User: The target is a DinB superfamily protein from Ekhidna: MKKTINEKLKRLEADQEKMFRSIEGISEEKLSDQSYGWSIIQVMSHLNDAETASLKYMQKKVQAGDKMQDSGIGNAFRMRLTNMALKSSLKWKAPSYISNPPAYPLNEMKSKWAETRKAIQQFVDEYPEQWMDKLVYKHPMGGRQNLERAVDSFIYHQIHHLHQIKRIKKQLGL
The starting design is a 65-residue minibinder: SLEELTEMLIKKFLPYLLKEYEKDINDNDKDFKEDYGDAIPSIPEAAKMFTVAVVVLAKEILAAQ

In silico complex, binder last:
Amino acid sequence: MKKTINEKLKRLEADQEKMFRSIEGISEEKLSDQSYGWSIIQVMSHLNDAETASLKYMQKKVQAGDKMQDSGIGNAFRMRLTNMALKSSLKWKAPSYISNPPAYPLNEMKSKWAETRKAIQQFVDEYPEQWMDKLVYKHPMGGRQNLERAVDSFIYHQIHHLHQIKRIKKQLGL
Amino acid sequence: SLEELTEMLIKKFLPYLLKEYEKDINDNDKDFKEDYGDAIPSIPEAAKMFTVAVVVLAKEILAAQ
């Protein structure tokens, strides 16, 4: 169980590094350009905020211990559908009242995101093996999930927004 | 046809998905509301996302045949 989750966390980090390489050399002005909606930095900031919110929720929920509900087939099915939509290249609008994500210089954004990823890794390292099937997570669209599916959602959420970054680069002539 | 399968899956699953979603956002889960806040989609926005999911599911079913 933890071996599989750690492999998924390594994939999450590797995919993030590919994202960073894809924006290498782009000026801070272009990284912050909002001509076509969210800037590239705002997309990254949004990803970090979502991971932070997810971690904070799980840190609170895990205190219920054995009282947490067990994962069932309905939980898995709903999350599978959510991930299909997130992985899809089909466009669906971000909600218009999801706030403008905060923007930062690139190095500060990377630093903030690295802190979040370190905290996620520490949470996984300390997570008791006996609770791997507990519903420790609640995805805004996917509902209640176990730890492994929380990490899956981070992977697919990042893939979803990598598509968005690629579109922004094209729109900016990059 | 993809259209027929998509219509069948929407009729079967979309009401269930929206009912479950409505339960989640009306739940007294203070930690969820505090941690996610305005990032929680509205019902119409969730419906659009679930519709995309059903379209993808229909495509996968047809591709497996």
How does it sit?

Model: Binder helix 2 lies against target Tyr57 and the Lys138 to Pro140 loop, while helices 1 and 3 cover target Leu81 and Met141. Binder Asp24, Asp27 and Asp29 form salt bridges. All structures and binding effects here are computed and would need experimental confirmation.

User: True or false: the replacement F32S changes binding very little.

Model: True, as predicted. Binder Phe32 touches target Tyr57, Lys138, His139 and Pro140, whereas serine keeps only Lys138. The contacts don't explain this tolerance. The start remains the baseline, the best design so far.

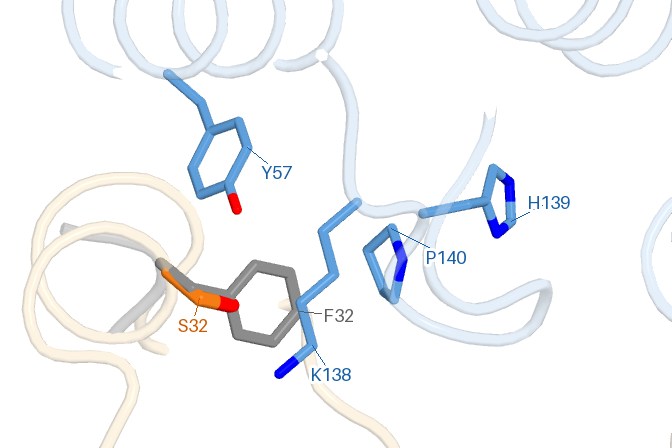
F32S, with the old side chain gray, the new one orange, and target Tyr57, Lys138, His139 and Pro140 blue. Dashes in these pictures mark polar contacts in a single prediction; the discussion ignores those that don't recur across predictions.

User: Which way does binding move with Y36F?

Model: Upward: predicted binding improves. Binder residue 36 gives up hydrogen bonds to target Ser54 and the Lys138 backbone but adds packing against Ser54, Tyr57 and Tyr137, suggesting this pocket prefers a nonpolar ring. This becomes the baseline.

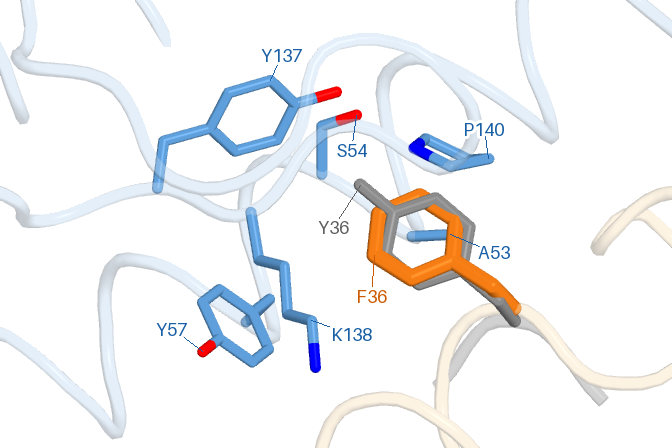
Y36F among target Ser54, Tyr57 and Tyr137.

User: Does F13L/I40F improve affinity?

Model: No, predicted affinity is steady. Binder Leu13 still touches target Phe77, and Phe40 reaches target Pro140, but binder Asp24 loses a hydrogen bond, possibly offsetting that gain.

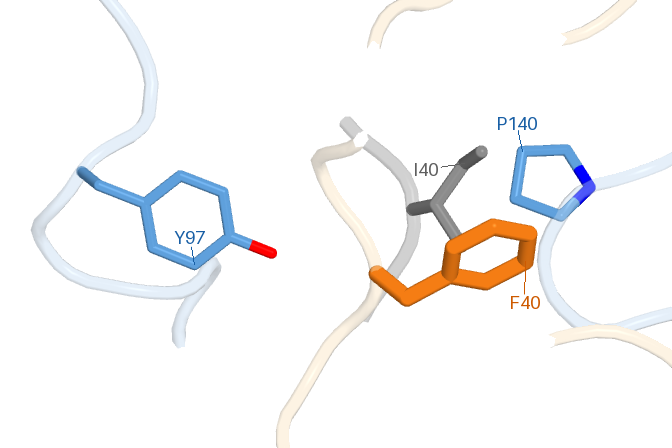
I40F near target Tyr97 and Pro140.

User: Say we introduce D29I/F50T. Gain, loss, or no real change?

Model: A large predicted loss, with no reliable pose. Isoleucine cannot reproduce binder Asp29's polar bonds to target Tyr57 and Arg144, and threonine offers target Met141 less surface than Phe50 does. Either could be responsible.

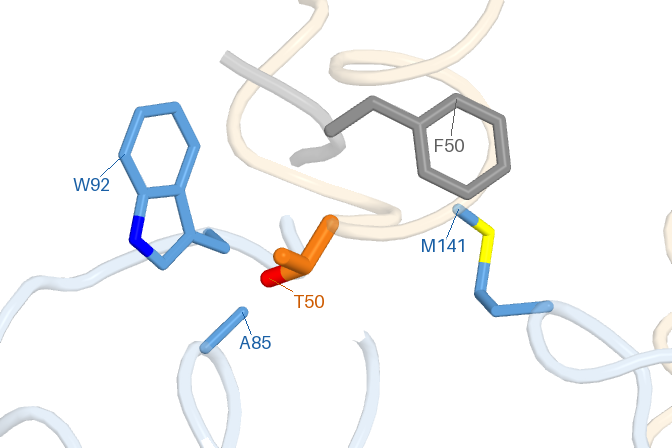
F50T laid onto the earlier design's pose, near target Ala85, Trp92 and Met141.

User: Determine whether binding rises after F32L/L57V.

Model: No, predicted binding falls sharply. Both side chains shrink, one facing target Tyr57 and Pro140, the other Met84. Lost packing is plausible, but the variant cannot be placed confidently.

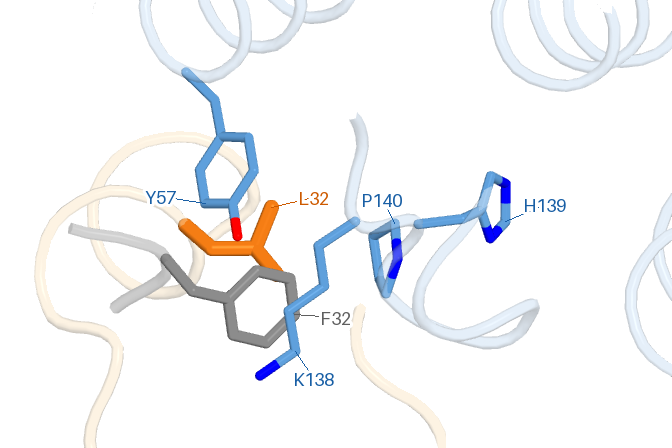
F32L beside target Tyr57 and Pro140.

User: True or false: A39L/V56L leaves binding nearly unchanged.

Model: False; modelled binding improves. Binder Ala39 only grazes target Pro140, whereas leucine reaches Ala50. Binder Leu56 keeps target Met84, and Asp38 gains hydrogen bonds to target Ser99. The larger side chains may fill space better, and both enter the baseline.

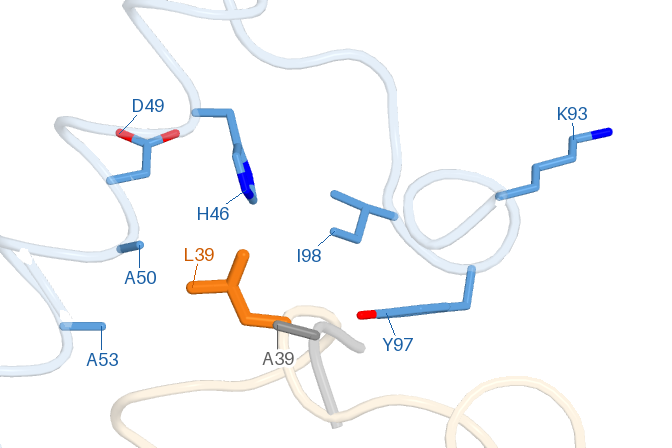
A39L near target Ala50, Ala53 and Ile98.

User: In which direction does F13L/A53L shift binding?

Model: Neither, by prediction. Binder Leu13 retains target Phe77, and Leu53 touches target Ala85 as well as Leu81, but binder Asp38's hydrogen bonds disappear.

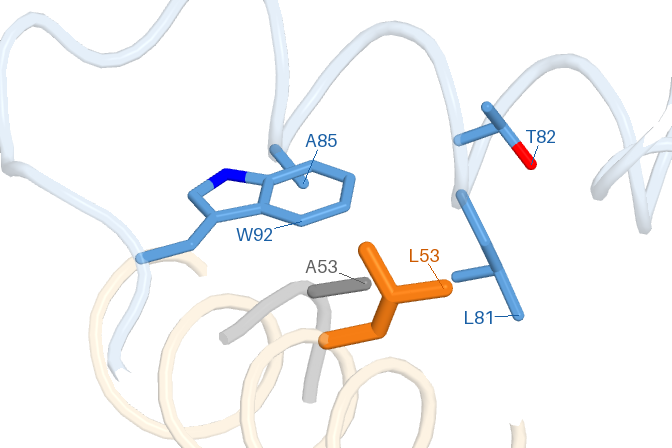
A53L beside target Leu81 and Ala85.

User: Does F32I/L56F raise affinity?

Model: No, predicted affinity drops steeply. The binder loses a ring beside target Tyr57 and adds one beside Met84. Either may fit poorly, but no dependable pose shows which.

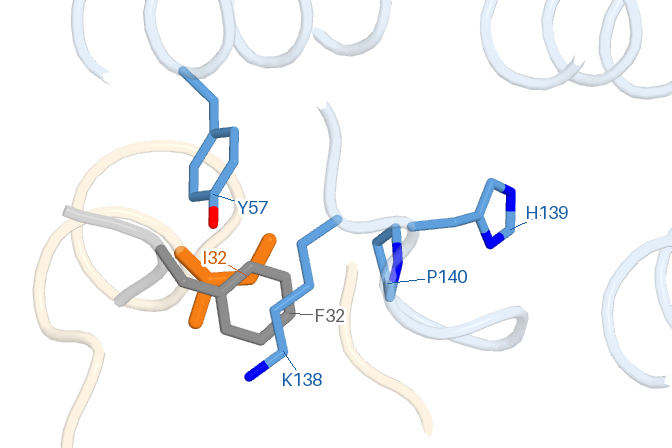
F32I near target Tyr57 and Lys138.

User: Suppose we make L56K/E60V. Gain, loss, or neither?

Model: No real change is predicted. Binder Lys56 keeps target Met84 and adds Ser88, while Val60 forfeits the salt bridge to target Arg80. This edge seems tolerant.

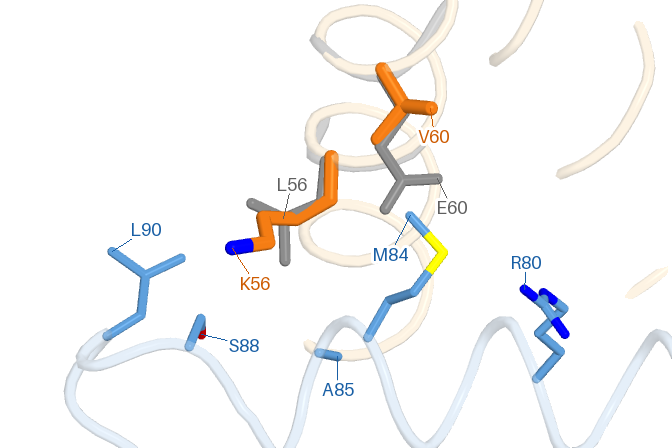
L56K/E60V near target Arg80, Met84 and Ser88.

User: Does binding rise after D35Y/F50Y?

Model: Yes, computed binding rises. Binder Tyr35 trades a salt bridge with target Lys60 for packing that spans target Ala53, Lys56 and Tyr57. Binder Tyr50 stays on target Met141 and adds hydrogen bonds to its backbone and to Arg78. Either could help, and both join the baseline.

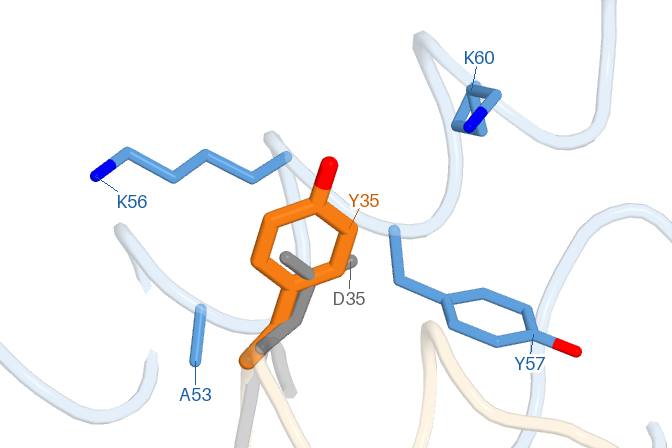
D35Y beside target Ala53, Lys56, Tyr57 and Lys60.

User: True or false: Y35E/F36N makes little difference.

Model: False; predicted binding deteriorates greatly. Binder Glu35 restores the bridge to target Lys60, but Asn36 keeps only target Ala53 from the ring's pocket. Polar contacts apparently cannot replace the two rings.

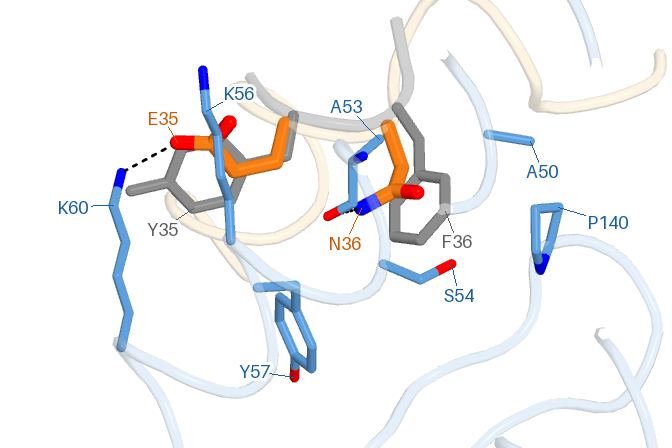
Y35E/F36N near target Ala53, Tyr57 and Lys60.

User: Which way does L39A/I40L move binding?

Model: No shift is predicted. Binder residue 39 switches from target Ala50 to Ile98, and residue 40 exchanges a backbone hydrogen bond with target Tyr97 for packing against Pro140. This loop seems adaptable.

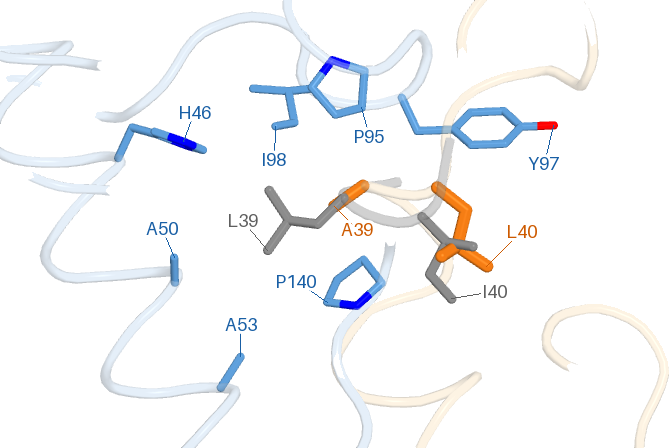
L39A/I40L near target Ala50, Ile98 and Pro140.

User: Is affinity better with F32T/L57F?

Model: No, expected affinity drops sharply. Binder Phe57 adds target Phe77, but Thr32 only brushes target Tyr57 and Lys138. Since serine is tolerated there in the starting design, ring loss alone is an incomplete explanation.

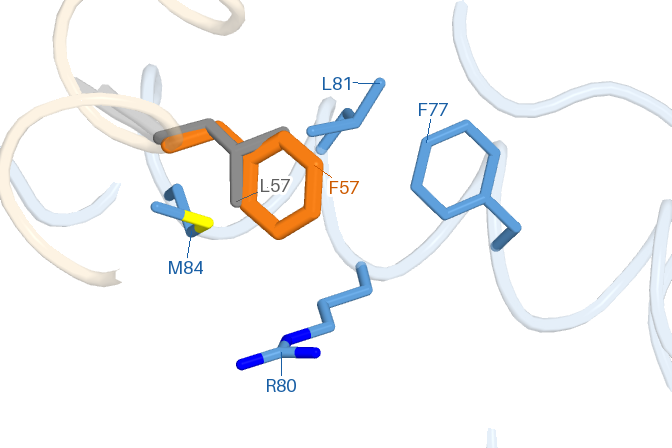
L57F near target Phe77, Leu81 and Met84.

User: Say we build in D29Y/D38I. Gain, loss, or no change?

Model: A large computed loss. Binder Tyr29 loses aspartate's bonds to target Tyr57, Lys138 and Arg144, and Ile38 loses those to target Ser99. Removing an acid from that basic patch probably contributes.

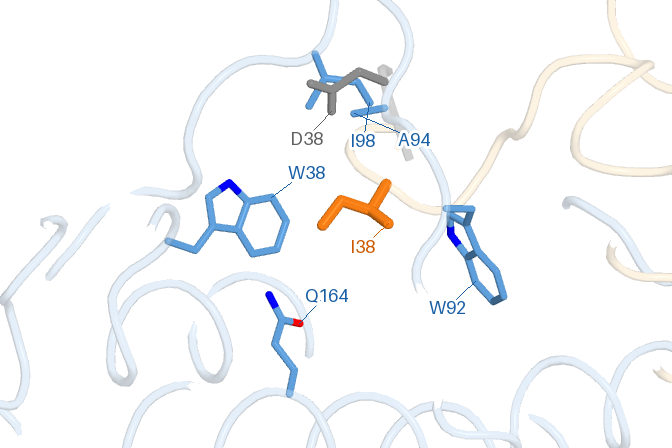
D38I near target Trp92 and Ile98, with the old binder laid onto the new pose.

User: Determine whether Y21H/V54L increases binding.

Model: Yes, predicted binding rises. Binder His21 keeps tyrosine's contact with target Met141, while Leu54 reaches target Leu81, which valine does not. Extra hydrophobic coverage may help, though the trial doesn't separate the replacements. Both enter the baseline.

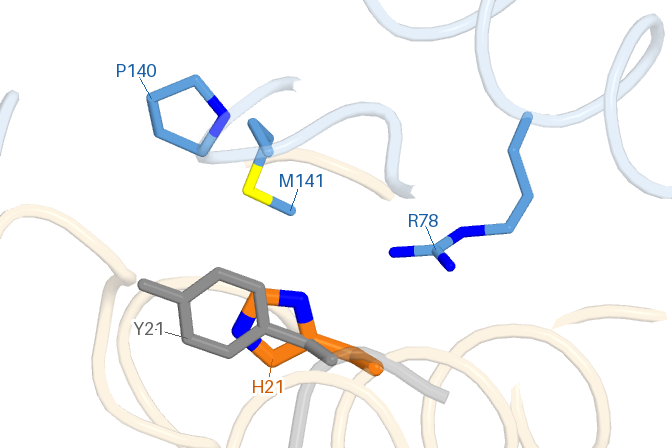
Y21H near target Arg78, Pro140 and Met141.

User: True or false: E3K/L57F hardly alters binding.

Model: True, as modelled. Binder residue 3 makes no lasting contact either way. Phe57 extends from target Leu81 to Phe77 and Met84, without evident benefit.

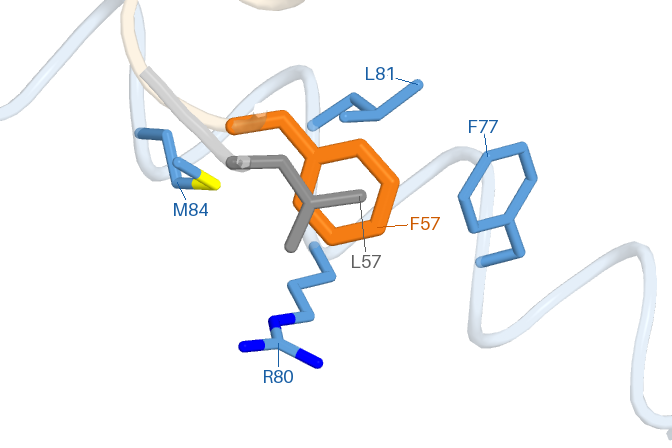
L57F beside target Phe77, Leu81 and Met84.

User: What direction does binding take with D24P/D31V?

Model: Downward: predicted binding deteriorates greatly. Binder Pro24 loses target Arg78 and Lys138, Val31 loses the bridge to target Lys61, and binder Asp27's bridges vanish too. Proline may also distort helix 1.

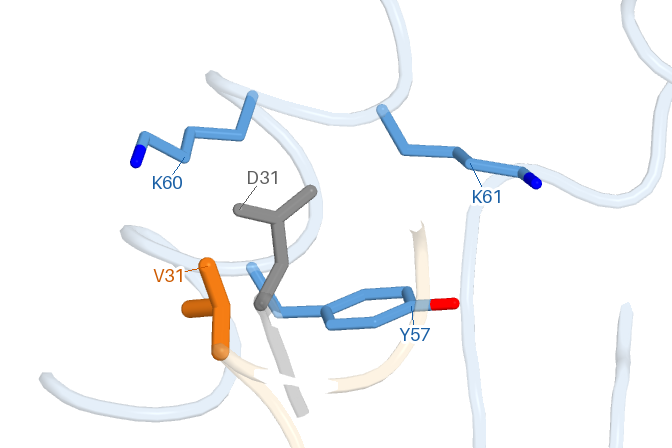
D31V near target Tyr57, Lys60 and Lys61.

User: Does F32R improve affinity?

Model: No, predicted affinity drops. Binder Arg32 loses packing against target Tyr57 and Pro140 and puts a positive charge beside Lys138, which probably repels it.

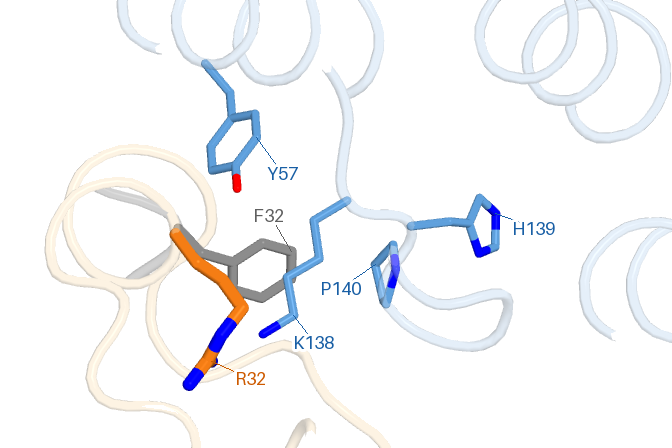
F32R beside target Tyr57, Lys138 and Pro140.

User: Suppose we use F13L/L57F. Gain, loss, or neither?

Model: No real change is expected. Binder Leu13 holds target Phe77, and Phe57 again adds target Phe77 and Met84. Leucine appears sufficient at 57.

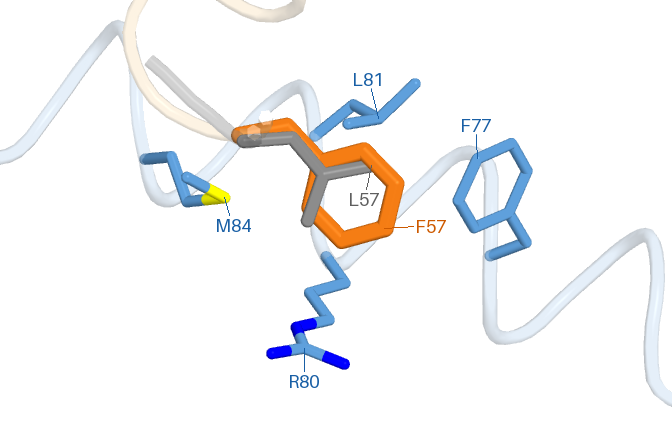
L57F near target Phe77, Arg80, Leu81 and Met84.

User: Which design is best overall?

Model: The baseline carrying Y21H/D35Y/Y36F/A39L/F50Y/V54L/V56L: SLEELTEMLIKKFLPYLLKEHEKDINDNDKDFKEYFGDLIPSIPEAAKMYTVALVLLAKEILAAQ
Its predicted binding is far better than the start's, and its interface is confidently modelled.

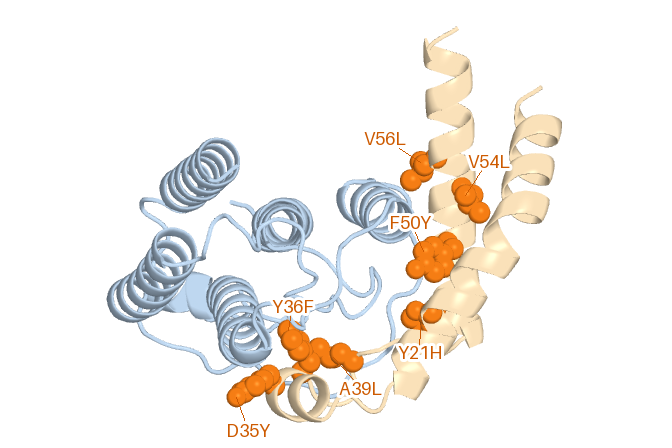
The final complex, with the target pale blue, the binder pale orange and side chains that differ from the start as orange spheres.

User: What does this target want from a binder?

Model: The predictions favor acids at binder positions 24, 27, 29 and 31, facing target Lys61, Arg78, Lys138 and Arg144. Beside them, they favor binder Phe32, Tyr35 and Phe36 around target Tyr57, with Phe36 the only gain isolated by a single replacement. Binder Tyr50 combines packing and hydrogen bonding at target Met141, leucines at 54, 56 and 57 cover target Leu81 and Met84, and Leu39 meets target Pro140.

They disfavor arginine at binder position 32. On evidence from paired replacements, they also disfavor stripping the acidic cluster, proline at 24, small polar residues at 36 or 50, and leucine, isoleucine or threonine at 32. Extra bulk at 40, 53 or 57 adds contacts without a predicted gain in the combinations tried.